# Replacements in a minibinder against an Amycolatopsis anti-sigma factor antagonist

The target is an anti-sigma factor antagonist from Amycolatopsis.

Target sequence: MDDATRAGSPLLRISHRCVGTTHVIEVAGEVDAATAPELGRAAGPEFVDPAVAGLVVDLTGVGFIDSAGLTMLARLHSRTRERGAAFTVVAATHAVKRALRITGLDELFTVASELDGDLRPE

Starting binder sequence: SELSEEEVRKILDVLAILEKLARIEDEEKIEAILSYHFRKYPKIFTKHKEDILEYLADRNERLAEAFEKVFEKLREEAEQ

Predicted structure:
């Protein structure tokens, strides 16, 4: 389960990794009304595992995000906070960075420009 | 900037409404729907006008123009 099977539609690719108590969800493609529910489902197991102390949503491979995608991130943040776990978004593309800035989500989330070295795949 | 979670959620609601309007070709209908929602969220639209315009300009220039047109009309009405 920790090396979760990659799941996703052709428009969105999601993979999941565990590093200690931090779970990393890597996302590639576009996050919009058609694909955001898939991101929500991929993150679901993290909310039932009491050992999870942090969730990282890595959007490095995301070239487009709309309000539905941004709303899903806000929902994930809220649920992660309810558990007392840390929530971080990795935003590398200009499209994602700008969307987070314009909506003010970058003031609510911990946002990083790259995945922490300790969390990268070997 | 000092944005609350509730304010961010309202901004997201506004953007969702605007994105739905991208599929409408009837400009008068777009303006009517925009006018309705501006009256629902007047403080959000006023405070975040430039951010909303920047968001729209990257995605739908026609909608950005309609937004600015309606914004100016309703802002002037509120100042009378």
């Amino acid at each position: 389960m920790d090396d979760a099977t990659r799941a996703g539609s052709p428009l969105l690719r999601i993979s999941h990794r565990c590093v200690g108590t931090t779970h990393v969800i890597e996302v590639a493609g576009e996050v919009d009304a058609a694909t955001a529910p898939e991101l929500g489902r991929a993150a679901g197991p993290e909310f039932v595992d009491p050992a999870v102390a942090g969730l990282v949503v890595d959007l490095t491979g995301v070239g487009f995000i709309d309000s539905a995608g941004l709303t899903m991130l806000a929902r994930l943040h809220s649920r992660t906070r309810e558990r007392g776990a840390a929530f971080t978004v990795v935003a590398a593309t200009h499209a994602v960075k700008r969307a987070l800035r314009i909506t003010g989500l970058d003031e609510l989330f911990t946002v990083a420009s790259e995945l922490d070295g300790d969390l990268r795949p070997e | 900037s000092e944005l609350s979670e509730e304010e961010v959620r309202k901004i997201l609601d506004v953007l969702a409404i605007l994105e739905k309007l991208a599929r409408i070709e009837d400009e008068e209908k777009i303006e009517a729907i925009l006018s309705y929602h501006f009256r629902k969220y007047p403080k959000i639209f006023t405070k975040h006008k430039e951010d909303i315009l920047e968001y729209l300009a990257d995605r739908n220039e026609r909608l950005a123009e309609a937004f600015e047109k309606v914004f100016e009309k309703l802002r002037e009405e509120a100042e009378q």

All structures and changes in binding described here are computed predictions, not measurements.

1. The first design changes binder glutamate 2 to tyrosine and glutamate 19 to alanine. Glu2, in a loop, grazes target Glu107; Glu19, in helix 1, hydrogen-bonds to the backbone and side chain of target Ser67, near Asp66. Binding is expected to fall sharply relative to the starting design, which is retained. No reliable bound structure emerges. Losing the Ser67 bonds is a plausible cause, although the replacements are not tested separately.

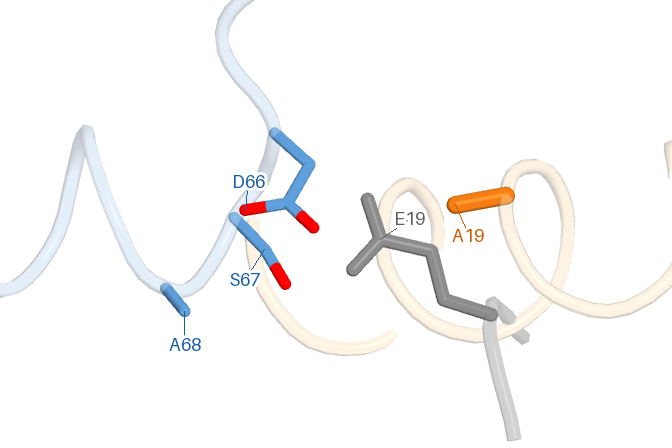
Glutamate 19 to alanine, with the old side chain gray, the new one orange, and target Asp66, Ser67 and Ala68 blue. Here and below, any dashes link polar atoms that lie close in one sampled model; the text counts only contacts that most of the models share.

2. This design changes binder leucine 3 to valine and glutamate 19 to aspartate. Loop residue Leu3 rests against target Gly104 and Glu107, while Glu19 bonds to target Ser67. The variant is predicted to bind more strongly and becomes the best design so far. Val3 preserves the loop contacts, including a backbone hydrogen bond to Glu107, and Asp19 keeps the Ser67 bonds. The shorter aspartate may hold them with less loss of flexibility, but either replacement could be responsible.

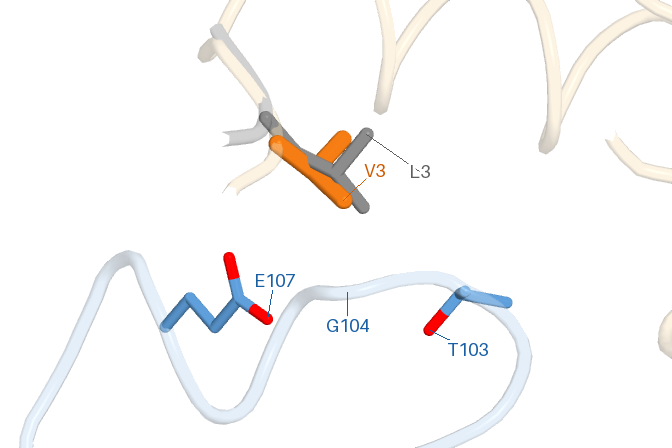
Leucine 3 to valine, with target Thr103, Gly104 and Glu107.

3. Binder glutamate 2, at the edge of target Glu107, changes to asparagine. The variant is likely to bind about as well as the best design so far and is not kept. Asn2 makes the same marginal contact, suggesting that repulsion between the glutamates matters little.

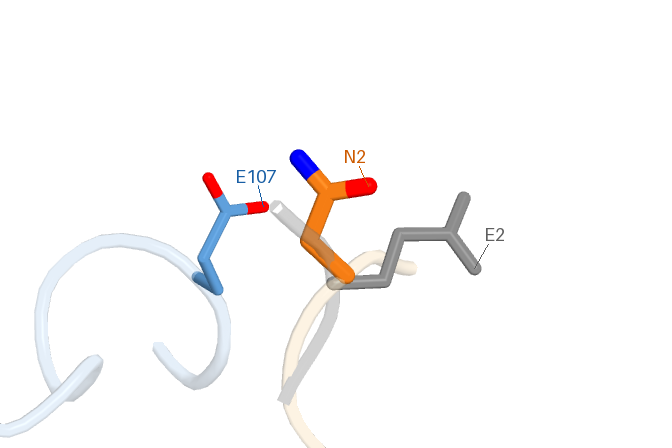
Glutamate 2 to asparagine, beside target Glu107.

4. Binder glutamate 2, still grazing target Glu107, changes to glycine. The target is predicted to associate as readily with this variant as with the best design so far, which stands. Gly2 remains just within reach of Glu107, so the side chain appears dispensable.

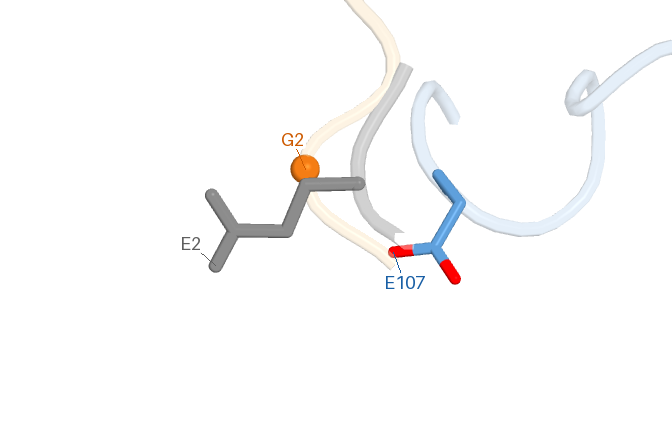
Glutamate 2 to glycine, beside target Glu107.

5. In binder helix 3, aspartate 51 changes to glutamate and glutamate 54 to alanine. Both original residues touch target Ile102, and Glu54 forms salt bridges with target Arg98 and Arg101. Binding is expected to decrease relative to the best design so far, and the pair is dropped. Glu51 still meets Ile102, but Ala54 only brushes it and has no charge for the arginines. The cost may reflect uncompensated loss of these contacts, the longer side chain at 51, or both.

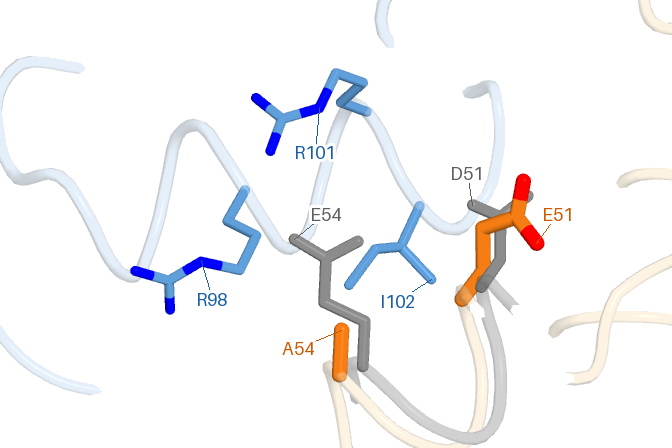
Glutamate 54 to alanine and aspartate 51 to glutamate, with target Arg98, Arg101 and Ile102.

6. This design changes binder phenylalanine 38 to methionine in helix 2 and isoleucine 52 to leucine in helix 3. Neither original residue contacts the target consistently. Modelled binding is stronger, making this the best design so far. The new residues also lack persistent target contacts, so contacts do not explain the gain. Better packing within the binder, or leucine's greater preference for helices, may contribute.

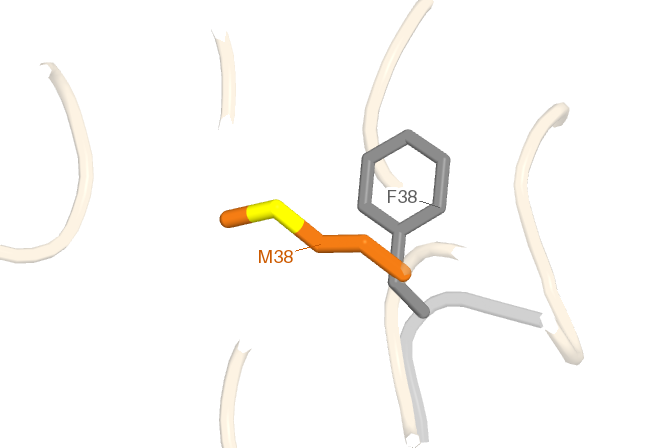
Phenylalanine 38 to methionine, with no target residue near enough to draw.

7. Binder glutamate 54 changes to alanine and aspartate 58 to leucine. Both helix 3 acids pair with target Arg98, and Glu54 also with Arg101. The variant is likely to bind about as well as the best design so far and is set aside. Ala54 touches Arg98, and Leu58 meets target Phe64. Binder Ile11 and His48 gain contact with target Ile102, and binder Asp19 with target Asp66, while binder Arg59 loses its hydrogen bond to target Ile65. The new contacts may offset the lost salt bridges.

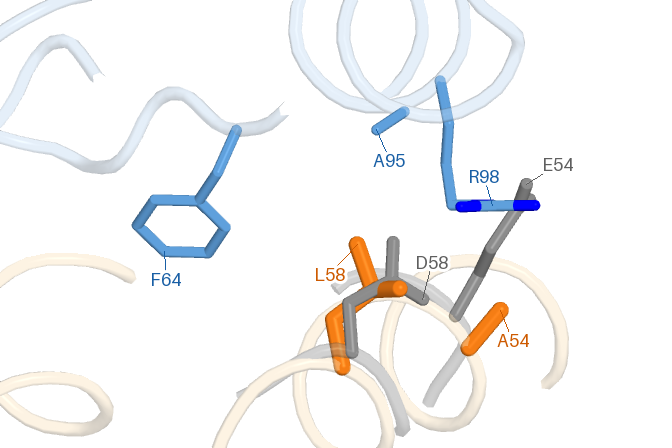
Glutamate 54 to alanine and aspartate 58 to leucine, with the old binder overlaid on the new pose near target Phe64, Ala95 and Arg98.

8. Binder glutamate 5 changes to arginine and arginine 59 to alanine. Glu5, in helix 1, pairs with target Arg81 and touches Leu108; Arg59, in helix 3, lies against target Phe64 and hydrogen-bonds to the Ile65 backbone. The target is predicted to associate far less readily with this variant, which is discarded. Arg5 still touches Leu108 but brings positive charge near Arg81, Ala59 loses its hold on the target, and binder Glu54 no longer pairs with target Arg98. Repulsion and lost contacts could both contribute.

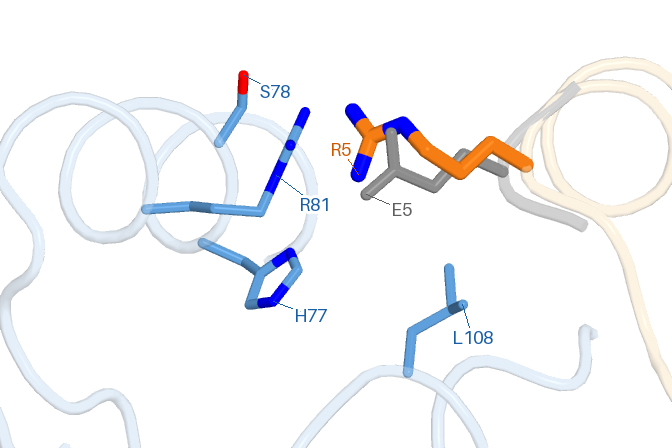
Glutamate 5 to arginine, with target His77, Ser78, Arg81 and Leu108.

9. In binder helix 1, glutamate 5 changes to aspartate and leucine 15 to glutamate. Glu5 pairs with target Arg81, while Leu15 lightly contacts target Ser67, Leu70 and Thr103. Binding is expected to drop far below that of the best design so far, and neither replacement is kept. The variant cannot be placed reliably on the target. A charge at 15 may be costly in these partly nonpolar surroundings, though its effect is not isolated.

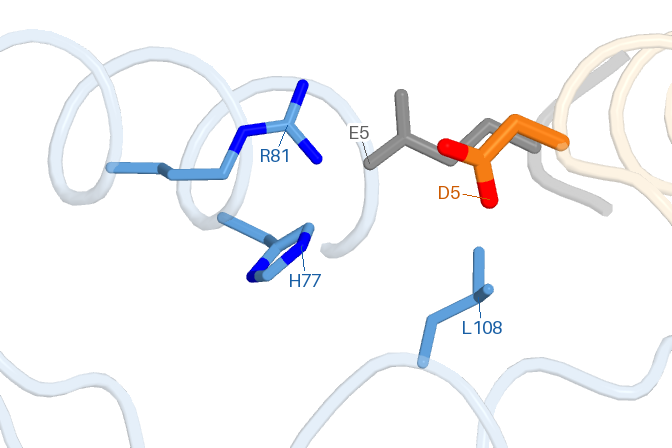
Glutamate 5 to aspartate, with the variant overlaid on the earlier pose near target His77, Arg81 and Leu108.

10. Binder alanine 16, which skims target Ser67 from helix 1, changes to serine. Computed binding is about as strong as for the best design so far, so alanine stays. Ser16 remains peripheral, and its hydroxyl apparently finds no useful partner.

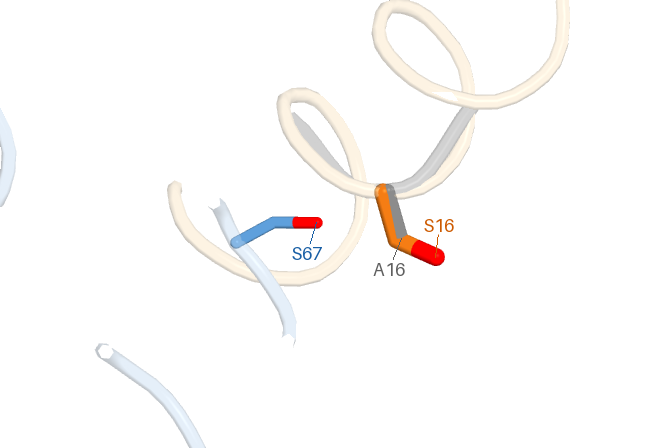
Alanine 16 to serine, beside target Ser67.

11. Binder leucine 12, seated against target Leu70 and Thr103 from helix 1, changes to isoleucine. The variant is likely to bind about as well as the best design so far and is not adopted. Ile12 keeps those contacts and reaches target Leu105, while binder Val8 gains contact with Thr103. This largely hydrophobic patch seems to accept either isomer.

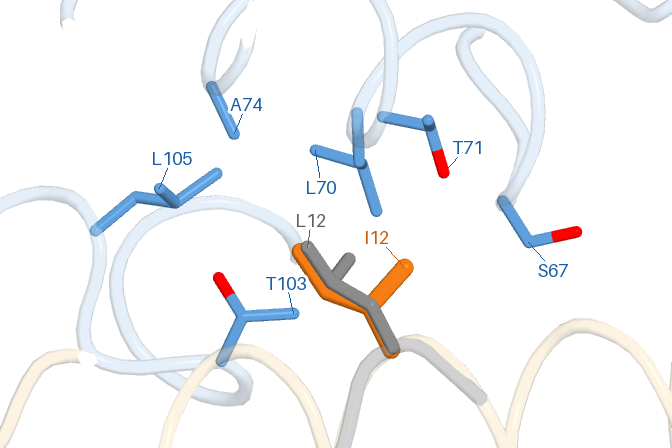
Leucine 12 to isoleucine, with target residues including Leu70, Thr103 and Leu105.

12. Binder glutamate 5, which pairs with target Arg81 and touches Leu108, changes to phenylalanine. The target is predicted to associate about as readily with this variant, and glutamate is retained. Phe5 keeps the Leu108 contact without the salt bridge, suggesting that the bridge adds little or that nonpolar contact can replace it.

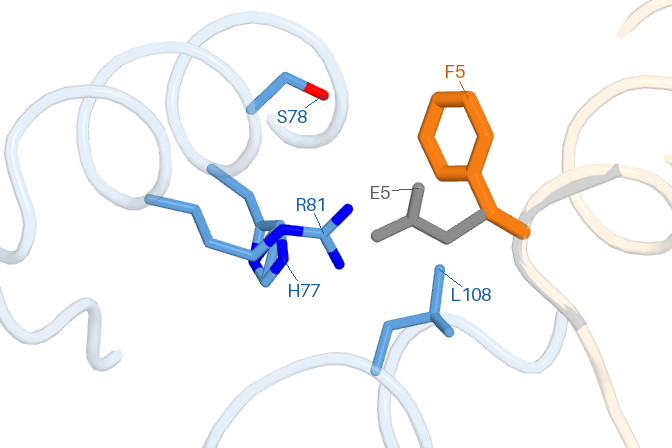
Glutamate 5 to phenylalanine, with target His77, Ser78, Arg81 and Leu108.

13. Binder aspartate 58, a salt-bridge partner of target Arg98, changes to valine. Binding is expected to stay level with the best design so far, which is kept. Val58 meets target Phe64, as leucine did, and the binder adds contacts with target Asp66, Ile102 and Gly104. However, binder Glu54 loses its bridge to target Arg101, and binder Arg59 its bond to target Ile65. Added packing again seems to balance lost polar interactions.

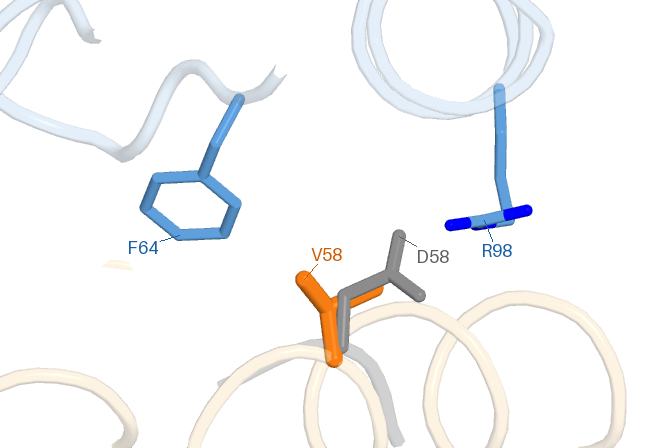
Aspartate 58 to valine, with the old binder overlaid on the new pose near target Phe64 and Arg98.

14. Binder isoleucine 11, which rests on target Thr103 from helix 1, changes to alanine. The variant is predicted to bind more strongly and becomes the best design so far. Ala11 still touches Thr103, binder His48 gains a hydrogen bond to the target Ile102 backbone, and binder Val3 and Asp19 settle against target Gly104 and Asp66, respectively. Some contacts lapse, including binder Glu54's bridge to target Arg101. The smaller side chain may let the binder sit more snugly around Ile102 and Thr103.

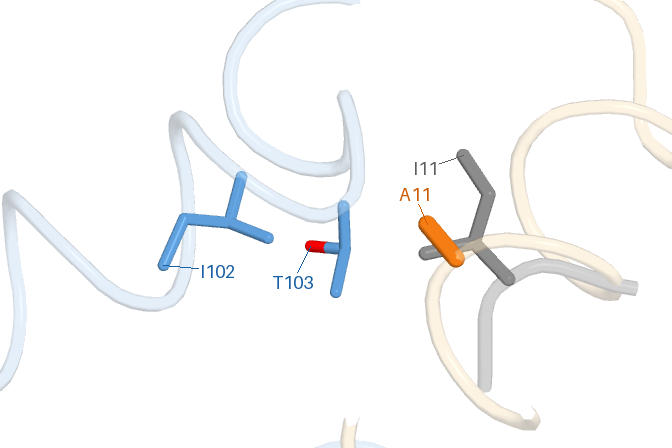
Isoleucine 11 to alanine, with target Ile102 and Thr103.

15. Binder valine 3, lying against target Gly104 and Glu107, changes to proline. The variant is likely to bind about as well as the best design so far, and valine stays. Pro3 keeps the same neighbors, so this loop position appears to tolerate a rigid ring.

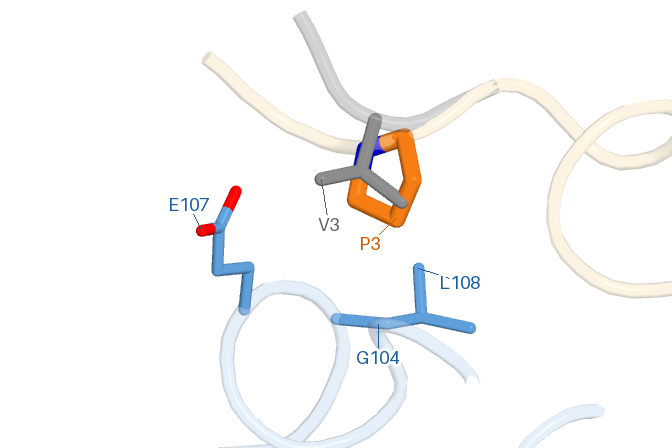
Valine 3 to proline, with target Gly104, Glu107 and Leu108.

16. Binder aspartate 19 changes to alanine and leucine 52 to methionine. Asp19 hydrogen-bonds to target Ser67 and touches Asp66, while Leu52 now contacts target Ile102. The target is predicted to associate far less readily with this variant, which is rejected. Met52 still touches Ile102, but Ala19 makes no lasting contact, binder Tyr55 leaves Ile102, and binder Arg59 loses its bond to target Ile65. Both designs containing Ala19 fare much worse, implicating the Ser67 bonds, although neither isolates that replacement.

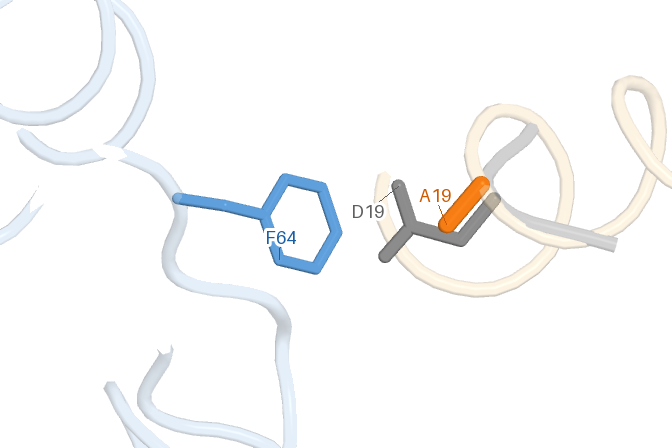
Aspartate 19 to alanine, with the old binder overlaid on the new pose and target Phe64 drawn.

Design 14 is the best overall, with predicted binding far stronger than at the start. It carries leucine 3 to valine, isoleucine 11 to alanine, glutamate 19 to aspartate, phenylalanine 38 to methionine and isoleucine 52 to leucine.

Final binder sequence: SEVSEEEVRKALDVLAILDKLARIEDEEKIEAILSYHMRKYPKIFTKHKEDLLEYLADRNERLAEAFEKVFEKLREEAEQ

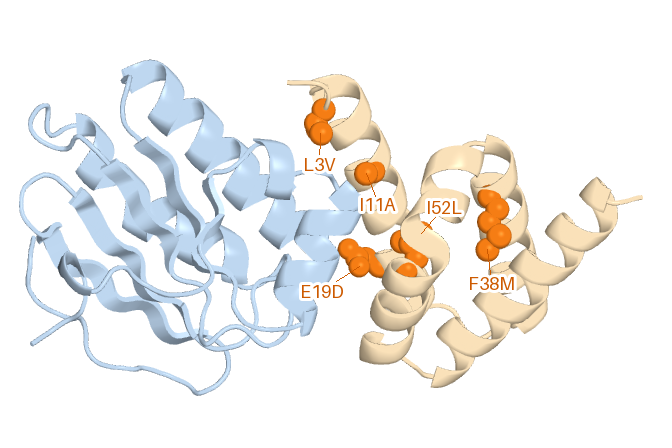
The final complex, with the target pale blue, the binder pale orange and side chains that differ from the start as orange spheres.

The predictions favor a nonpolar face on binder helix 1, where Val8, Ala11, Leu12 and Leu15 cover target Leu70, Ile102, Thr103 and Leu105. Position 11 does better with a small side chain, and position 12 accepts leucine or isoleucine. Position 19 appears to need a hydrogen-bond acceptor such as aspartate for target Ser67, despite the neighboring Asp66. In the binder's loop, valine or proline at 3 suits target Gly104 and Glu107.

On binder helix 3, the favored arrangement surrounds target Ile102 with His48, Asp51, Leu52 and Tyr55, presents acids to target Arg98 and Arg101, and sets binder Arg59 against target Phe64 and Ile65. Position 58 can be acidic or aliphatic, while binder Met38 and Leu52 are supported only as a pair. The predictions argue against alanine at 19 and against the binder combinations Arg5 with Ala59, Asp5 with Glu15 and, less severely, Glu51 with Ala54. Each of these cautions rests on paired replacements.